# Fitting a minibinder to a Neisseria lipoprotein

This site poses a mixed chemical problem. Tyrosine rings lie among acidic and basic side chains and loops with exposed backbone, so a binder must cover greasy surface without stranding polar groups. The target is an ABC-type transport auxiliary lipoprotein component domain-containing protein from Neisseria, and the binder is a helical protein of 81 residues.

Target sequence: MKKLLLPLAAAFLLAACATPQTNYFTLPDSTFQMPEHTRGKTETALRVVPAEPLNRGGLAYRSDAFRLDYARNHLWAQPLDQAAAARFANEFNRMDTGRYFVPAHQSKAAQSATIYLEAFQGSYLGSTLVEGYIRSDSGSRRFRAETPQQGDGYEAMLESLSQGVSAAAAQIYGR

Starting binder: DSFRLELTDEEADHLIDVAKKTPNSRVYLEQIFEERNIDPESFVRRLKKRAGKDRALIEKIAKVAKGFNPELYEALEALLA

A model of the two together, with the target as the first chain:
Amino acid sequence: MKKLLLPLAAAFLLAACATPQTNYFTLPDSTFQMPEHTRGKTETALRVVPAEPLNRGGLAYRSDAFRLDYARNHLWAQPLDQAAAARFANEFNRMDTGRYFVPAHQSKAAQSATIYLEAFQGSYLGSTLVEGYIRSDSGSRRFRAETPQQGDGYEAMLESLSQGVSAAAAQIYGR
Amino acid sequence: DSFRLELTDEEADHLIDVAKKTPNSRVYLEQIFEERNIDPESFVRRLKKRAGKDRALIEKIAKVAKGFNPELYEALEALLA
């Protein structure tokens, strides 16, 4: 009884110490920066609607042509819809001359645009994919940015995803 | 006495295929080994059987494992010795 109880207690302690820790990741450039010069520009509320599986919090990784995995212990530090809205708004505001974009949860503007984010993922191919379309009163435009990853690991994947947002924004603006 | 999952041959082959074909194999390997508490010995047995002569692949996986799974790293280094 004593011999059995002691190994069992040690096993519980080791199992508790060996439990994987949850890692929280930020998307680079996802803190919204209000533009300094907005005179003569129309404020546009920007919303991002990720495909439902993307909105579950886990980082997405394509492990083959048919398999997309969502991490259980590698999570977005903030909801992806909010992080992506800030990230896209920051990028658009570097490019647009007639409008400035504010994340929808921070805007009361009558004008709005919605990004439907269909893919936001790393890949076994060594790249990330940022894919979807933007819809507004002026119409809709699709984007598809596949961006090579510079190195391995989640940090390199996140930098590649952020570069993918820049590329997607360039596509939206015809660049 | 740990509560570890043994990989099926299919699961192990998939991990090996990803490691072989991608420059960013750490993202997937780290996710699977850490989240599922996978037995490194199970994986190394399958890797030896399927690709034991592919030293470049074993070295690639060992380099990746060094960053997240010391037990897997040591088992792979032993396979290379």

The structures and binding effects described here are computed, with no experimental measurement behind them. Each mutant is made from, and compared with, the working design, meaning the best so far.

## The target's Arg72 loop and the binder's first helix and loop

The first mutant puts lysine in place of Glu35, and predicted affinity falls. At the end of the binder's second helix, Glu35 rests against target Ala71 and Arg72 and hydrogen-bonds to the backbone of Arg72 and Asn73. Lysine cannot accept such bonds and brings positive charge toward an arginine, which may be why the mutant has no reliable pose. Glu35 stays.

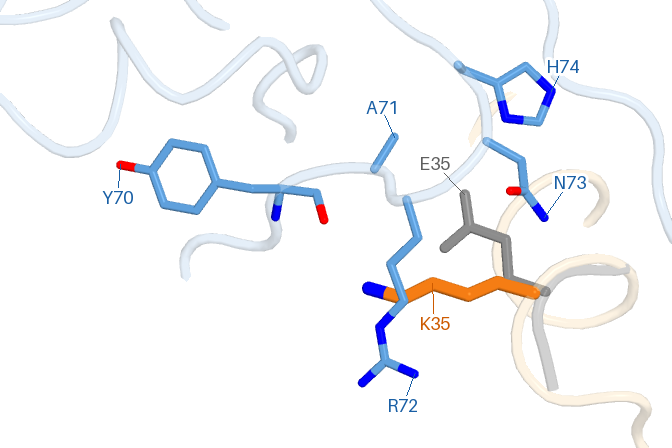
Lysine in place of Glu35, overlaid on the earlier pose near target Ala71, Arg72 and Asn73, with the old side chain gray, the new one orange and target residues blue. Here and below, any dashes link polar atoms that lie close in one sampled model; the description keeps to bonds found in a majority of the models.

Glutamine in place of Thr22 is predicted to be damaging. This loop threonine lies against target Tyr124 and hydrogen-bonds to its backbone. A longer, more flexible side chain may not reproduce that close fit in this pose, but the mutant's placement is too uncertain to tell. The edit is set aside.

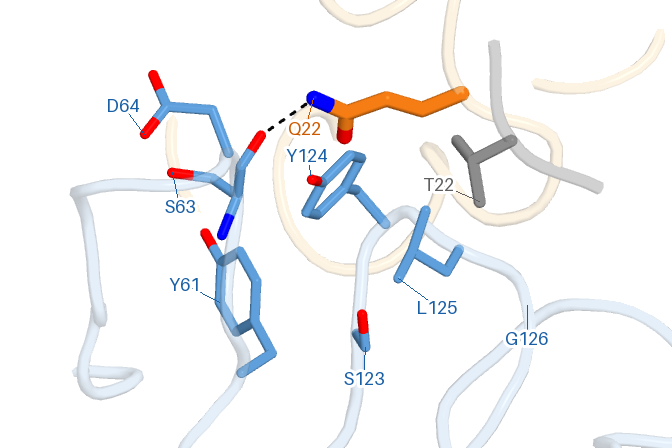
Glutamine in place of Thr22, near target Tyr124, Leu125 and Gly126.

With glutamate in place of Lys21 and isoleucine in place of Leu72, the binder is predicted to bind more weakly. Lys21, in the first helix, only grazes target Tyr124, and the binder's Leu72, in the fifth, has no lasting contact. No dependable pose emerges, and these sparse contacts do not explain the loss. Neither edit is kept.

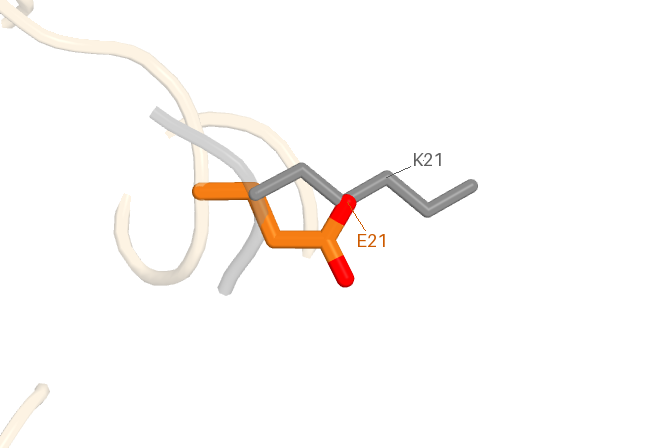
Glutamate in place of Lys21, overlaid on the earlier pose, with no target residue near enough to draw.

## The face of the binder's second helix

Threonine in place of Val27, together with leucine in place of Glu30, lowers predicted affinity. Val27 nestles against target Tyr61, Gly153 and Tyr154, while Glu30 leans on target His74. The pair adds a hydroxyl to a largely nonpolar contact and removes a charge beside a histidine. Either could hurt, and the mutant's position is unresolved. The working design is unchanged.

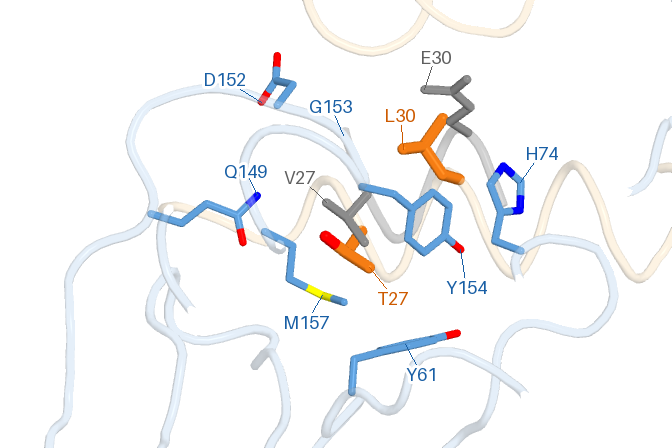
Threonine in place of Val27 and leucine in place of Glu30, near target Tyr61, His74, Gly153 and Tyr154.

The next mutant has aspartate in place of Glu30 and histidine in place of Glu35, and predicted affinity rises sharply. The binder shifts on the target. Where Glu30 met target His74, the shorter Asp30 touches and hydrogen-bonds to target Tyr154. His35 gives up the glutamate's backbone partners, lying instead against target Asp69 and Arg72 and bonding to the backbone of Tyr70.

Elsewhere, binder Glu11 gains a salt bridge to target Arg67, and binder His14 reaches target Tyr124 and the Ser63 backbone. Binder Thr22 loses its packing on Tyr124, and Val27 its backbone bond to Tyr154. The benefit probably reflects this whole rearrangement and cannot be assigned to either edit. This mutant becomes the working design.

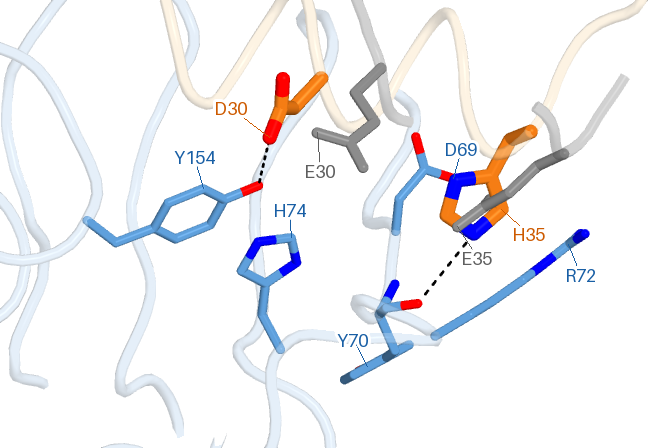
Aspartate in place of Glu30 and histidine in place of Glu35, near target Asp69, Tyr70, Arg72, His74 and Tyr154, with the old binder overlaid on the new pose.

## The ends of the second helix

Combining glutamine in place of Arg26 with methionine in place of Arg36 is predicted to be damaging. At the start of the helix, Gln26 retains the arginine's backbone bond to target Asp152 and adds contact with Gly153. In the loop after the helix, Met36 removes a positive charge near target Arg67 but scarcely reaches it. The neighboring binder loop gains contacts, while Glu11 loses its salt bridge and His14 its hold on target Ser63 and Asp64. That trade may be unfavorable, and both edits are dropped.

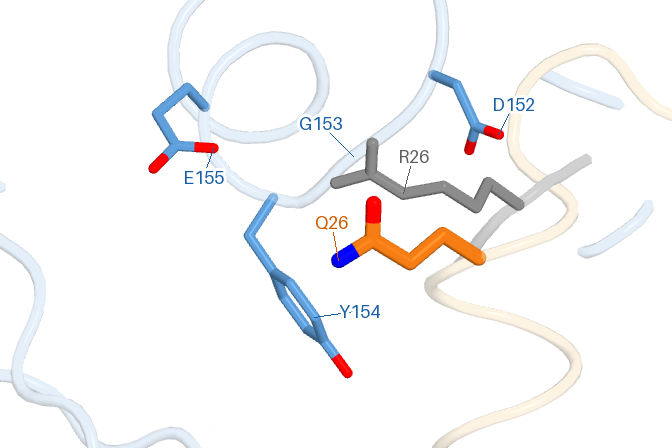
Glutamine in place of Arg26, near target Asp152, Gly153 and Tyr154.

A mutant pairing glutamine in place of Arg26 with asparagine in place of His35 is predicted to bind more weakly. Gln26 again touches target Gly153. Asn35 still meets target Asp69 but lacks the histidine's contact with Arg72 and bond to the Tyr70 backbone, although binder Arg4 now touches Arg72. The ring may bridge this stretch better than a small amide, but the accompanying edit clouds that inference. Neither is adopted.

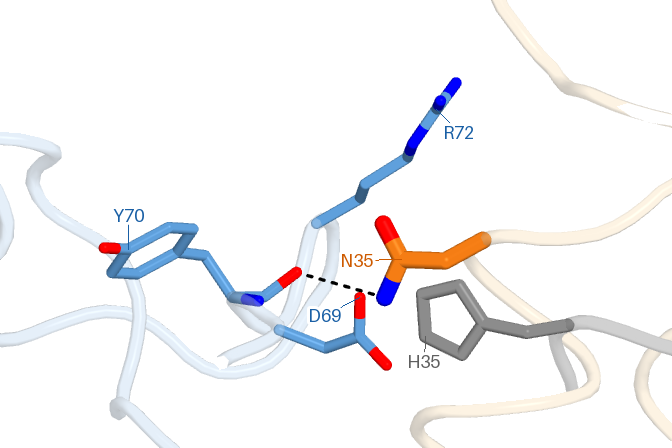
Asparagine in place of His35, near target Asp69, Tyr70 and Arg72.

For isoleucine in place of Arg26 alone, predicted affinity falls. The backbone bond to target Asp152 persists, and the branched side chain presses against Asp152 and Gly153. Binder Asn24 gains a bond to target Gln149, and binder Lys60 a salt bridge to Asp152, yet Glu11 and His14 lose their contacts with target Arg67, Ser63 and Asp64. Packing at this end may come at the expense of the first helix. Arg26 remains.

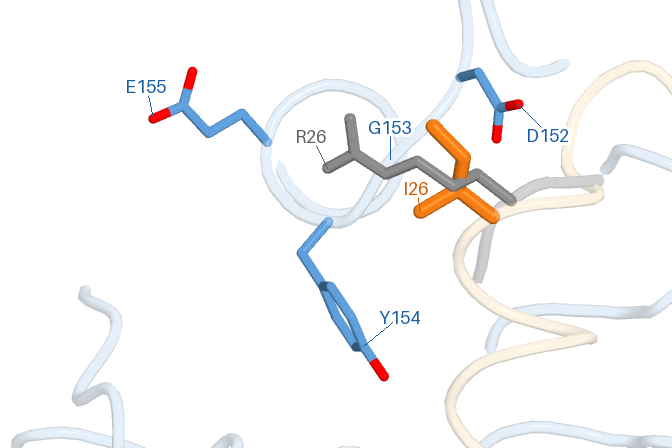
Isoleucine in place of Arg26, near target Asp152, Gly153 and Tyr154.

Phenylalanine in place of Glu34 is predicted to be severely damaging. In the shifted pose, Glu34 hydrogen-bonds to the backbone of target Arg72 and Asn73, much as Glu35 originally did, and also to the Asn73 side chain. A phenyl ring can make none of these bonds, which plausibly explains why no convincing pose is found. The glutamate stays.

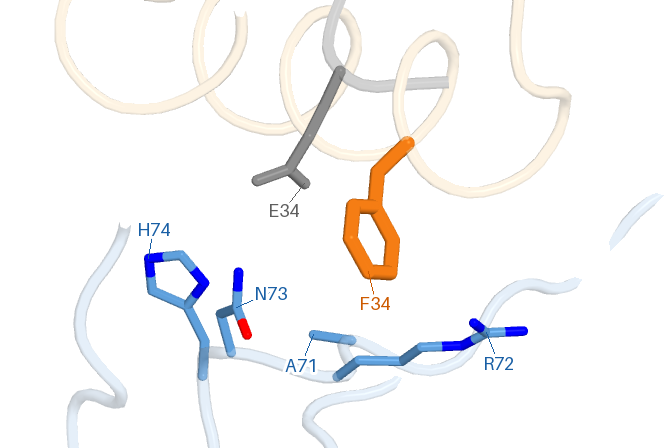
Phenylalanine in place of Glu34, near target Ala71, Arg72 and Asn73.

## The target's Tyr124 patch and its borders

With phenylalanine in place of Tyr28, the binder is predicted to bind more tightly. Both rings project from the second helix onto target Tyr61, Ser63 and Tyr124, so the contacts do not reveal the cause. One possibility is that the tyrosine hydroxyl gives up water without finding a good partner, a cost phenylalanine avoids. Phe28 joins the working design.

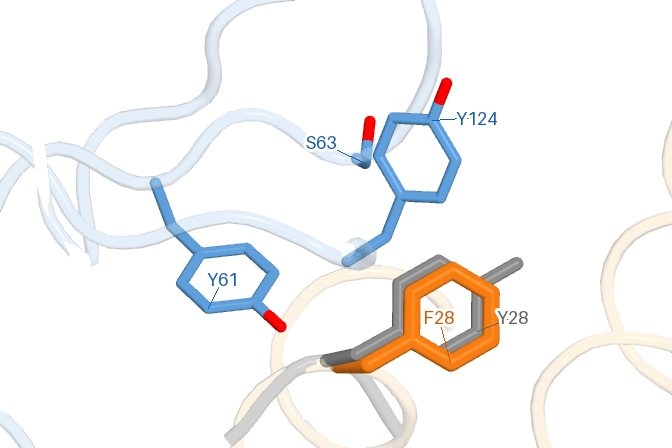
Phenylalanine in place of Tyr28, near target Tyr61, Ser63 and Tyr124.

Arginine in place of Glu11 and tyrosine in place of Arg36 together make predicted affinity fall steeply. Tyr36 replaces a like-charge encounter with packing and a hydrogen bond to target Arg67. On the first helix, however, Arg11 turns a salt bridge to that same arginine into repulsion, and binder Asn24 loses contacts with target Gly151 and Asp152. The charge reversal is a likely culprit, though it is not tested alone. Both edits are discarded.

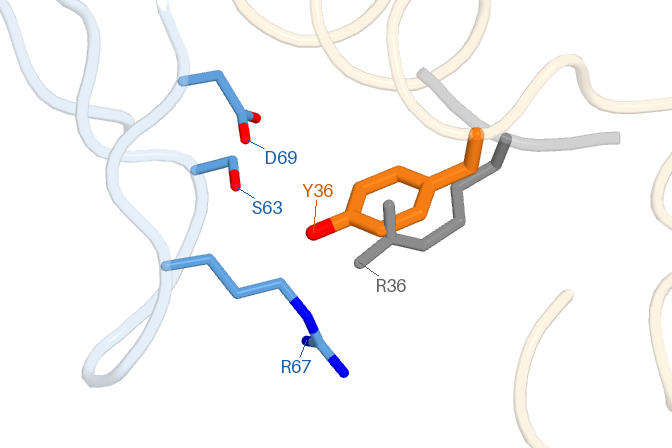
Tyrosine in place of Arg36, near target Ser63, Arg67 and Asp69.

Glutamine in place of Thr22, now with alanine in place of Arg26, is predicted to be advantageous. Thr22 only brushes target Tyr124 in this pose, whereas Gln22 reaches the backbone of target Leu125. Ala26 preserves the backbone bond to target Asp152 without the Gly153 packing seen with glutamine or isoleucine. Binder Gln31 loses a bond to the target Ala71 backbone. Glutamine's earlier setback suggests that its value depends on pose or neighbors, though alanine could account for the gain. Both edits carry forward.

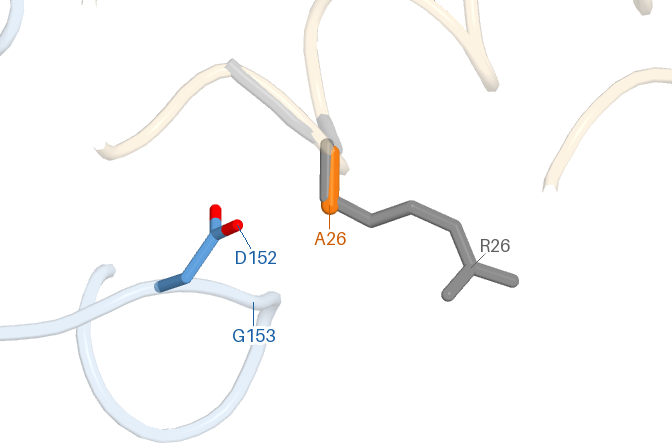
Alanine in place of Arg26, near target Asp152 and Gly153.

## Around target Tyr154 and the interface margins

Given phenylalanine in place of Gln31 and valine in place of Lys48, the binder is predicted to bind much more weakly. Gln31, in the second helix, touches target Tyr61 and Ala71 and hydrogen-bonds to Tyr154. Phe31 spreads onto Asp69, Tyr70 and Tyr154 as well but forfeits the bond, perhaps covering polar groups it cannot satisfy. Position 48, in the third helix, makes no steady target contact either way, although valine could affect the fold. Neither edit is retained.

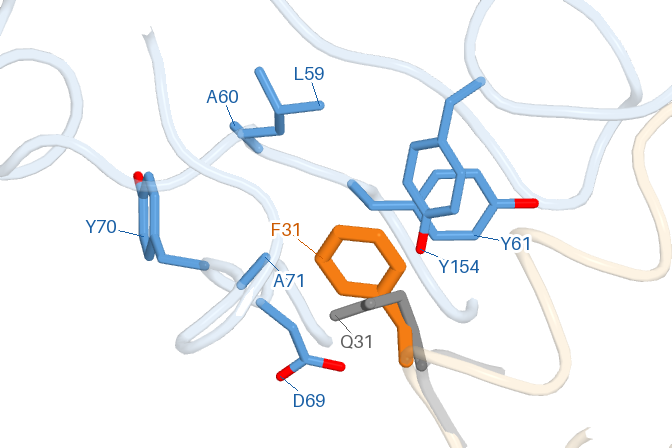
Phenylalanine in place of Gln31, near target Tyr61, Asp69, Tyr70, Ala71 and Tyr154.

Isoleucine in place of Leu15 with tyrosine in place of Phe68 is predicted to be tolerated, with essentially no change. Neither original residue, in the first and fourth helices respectively, steadily touches the target, nor does Ile15. Tyr68 picks up target Pro20. The Glu11 salt bridge and the bond from binder Glu34 to the target Asn73 backbone disappear, but so does repulsion between binder Arg4 and target Arg72. These effects may cancel, and the working design stands.

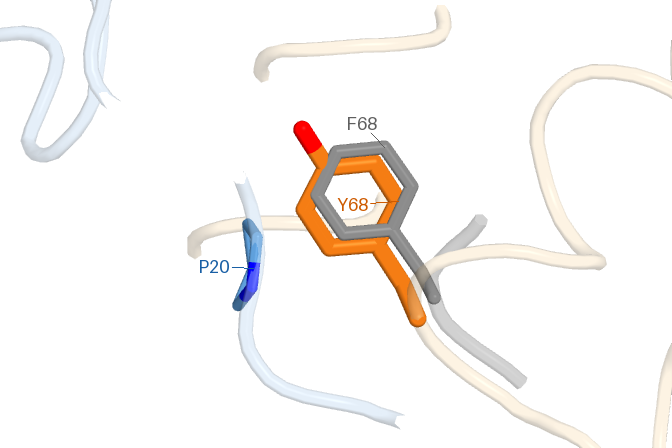
Tyrosine in place of Phe68, near target Pro20.

Predicted affinity falls sharply with leucine in place of Val27. Leucine keeps the valine's contacts with target Tyr61, Gly153 and Tyr154, extends to Met157 and gains a backbone bond to Asp152. Meanwhile, binder Asn24 loses bonds to the target Gln149 and Asp152 backbones, and binder Glu34 loses its backbone bond to target Arg72. The extra bulk probably props the helix away from its polar partners. Val27 stays.

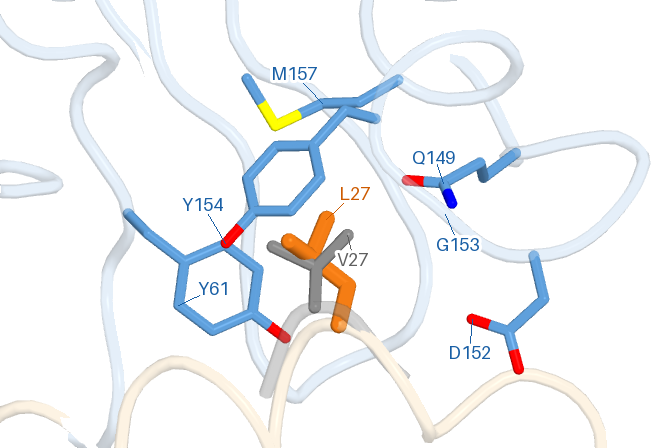
Leucine in place of Val27, near target Tyr61, Gly153, Tyr154 and Met157.

## What the target wants from a binder

The best design overall carries Gln22, Ala26, Phe28, Asp30 and His35. It is predicted to bind much more tightly than the starting binder, with a confidently modelled interface.

Final binder: DSFRLELTDEEADHLIDVAKKQPNSAVFLDQIFEHRNIDPESFVRRLKKRAGKDRALIEKIAKVAKGFNPELYEALEALLA

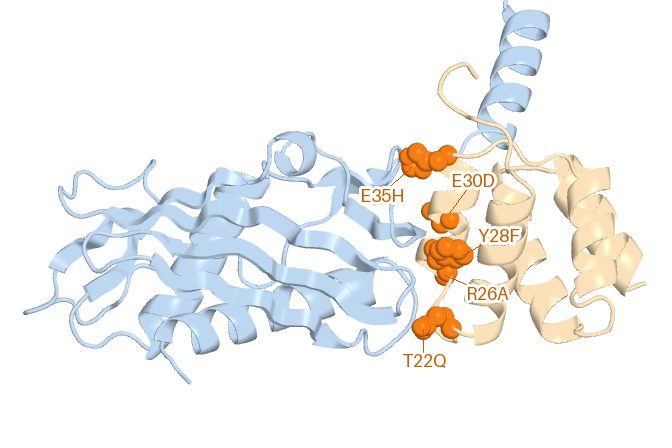
The final complex, with the target pale blue, the binder pale orange and side chains that differ from the start as orange spheres.

The predictions favor a compact nonpolar center on the binder's second helix: valine at 27 against target Tyr61, Gly153 and Tyr154, and phenylalanine at 28 against Tyr61, Ser63 and Tyr124. Around it they favor hydrogen-bonding side chains, with Asp30 and Gln31 meeting target Tyr154, and Glu34 and His35 holding the target backbone from Tyr70 to Asn73.

At the edges, the favored design sets Glu11 opposite target Arg67, His14 by target Ser63, and Gln22 and Asn24 against target loop backbone. Position 26 bonds to target Asp152 through its own backbone, so alanine suffices. Several of these preferences rest on paired edits or modelled contacts alone.

The predictions argue against leucine at 27, isoleucine at 26 and phenylalanine at 34, and less directly against an aromatic ring at 31 or positive charge at 11. On this surface, they seldom reward extra packing that costs an established hydrogen bond.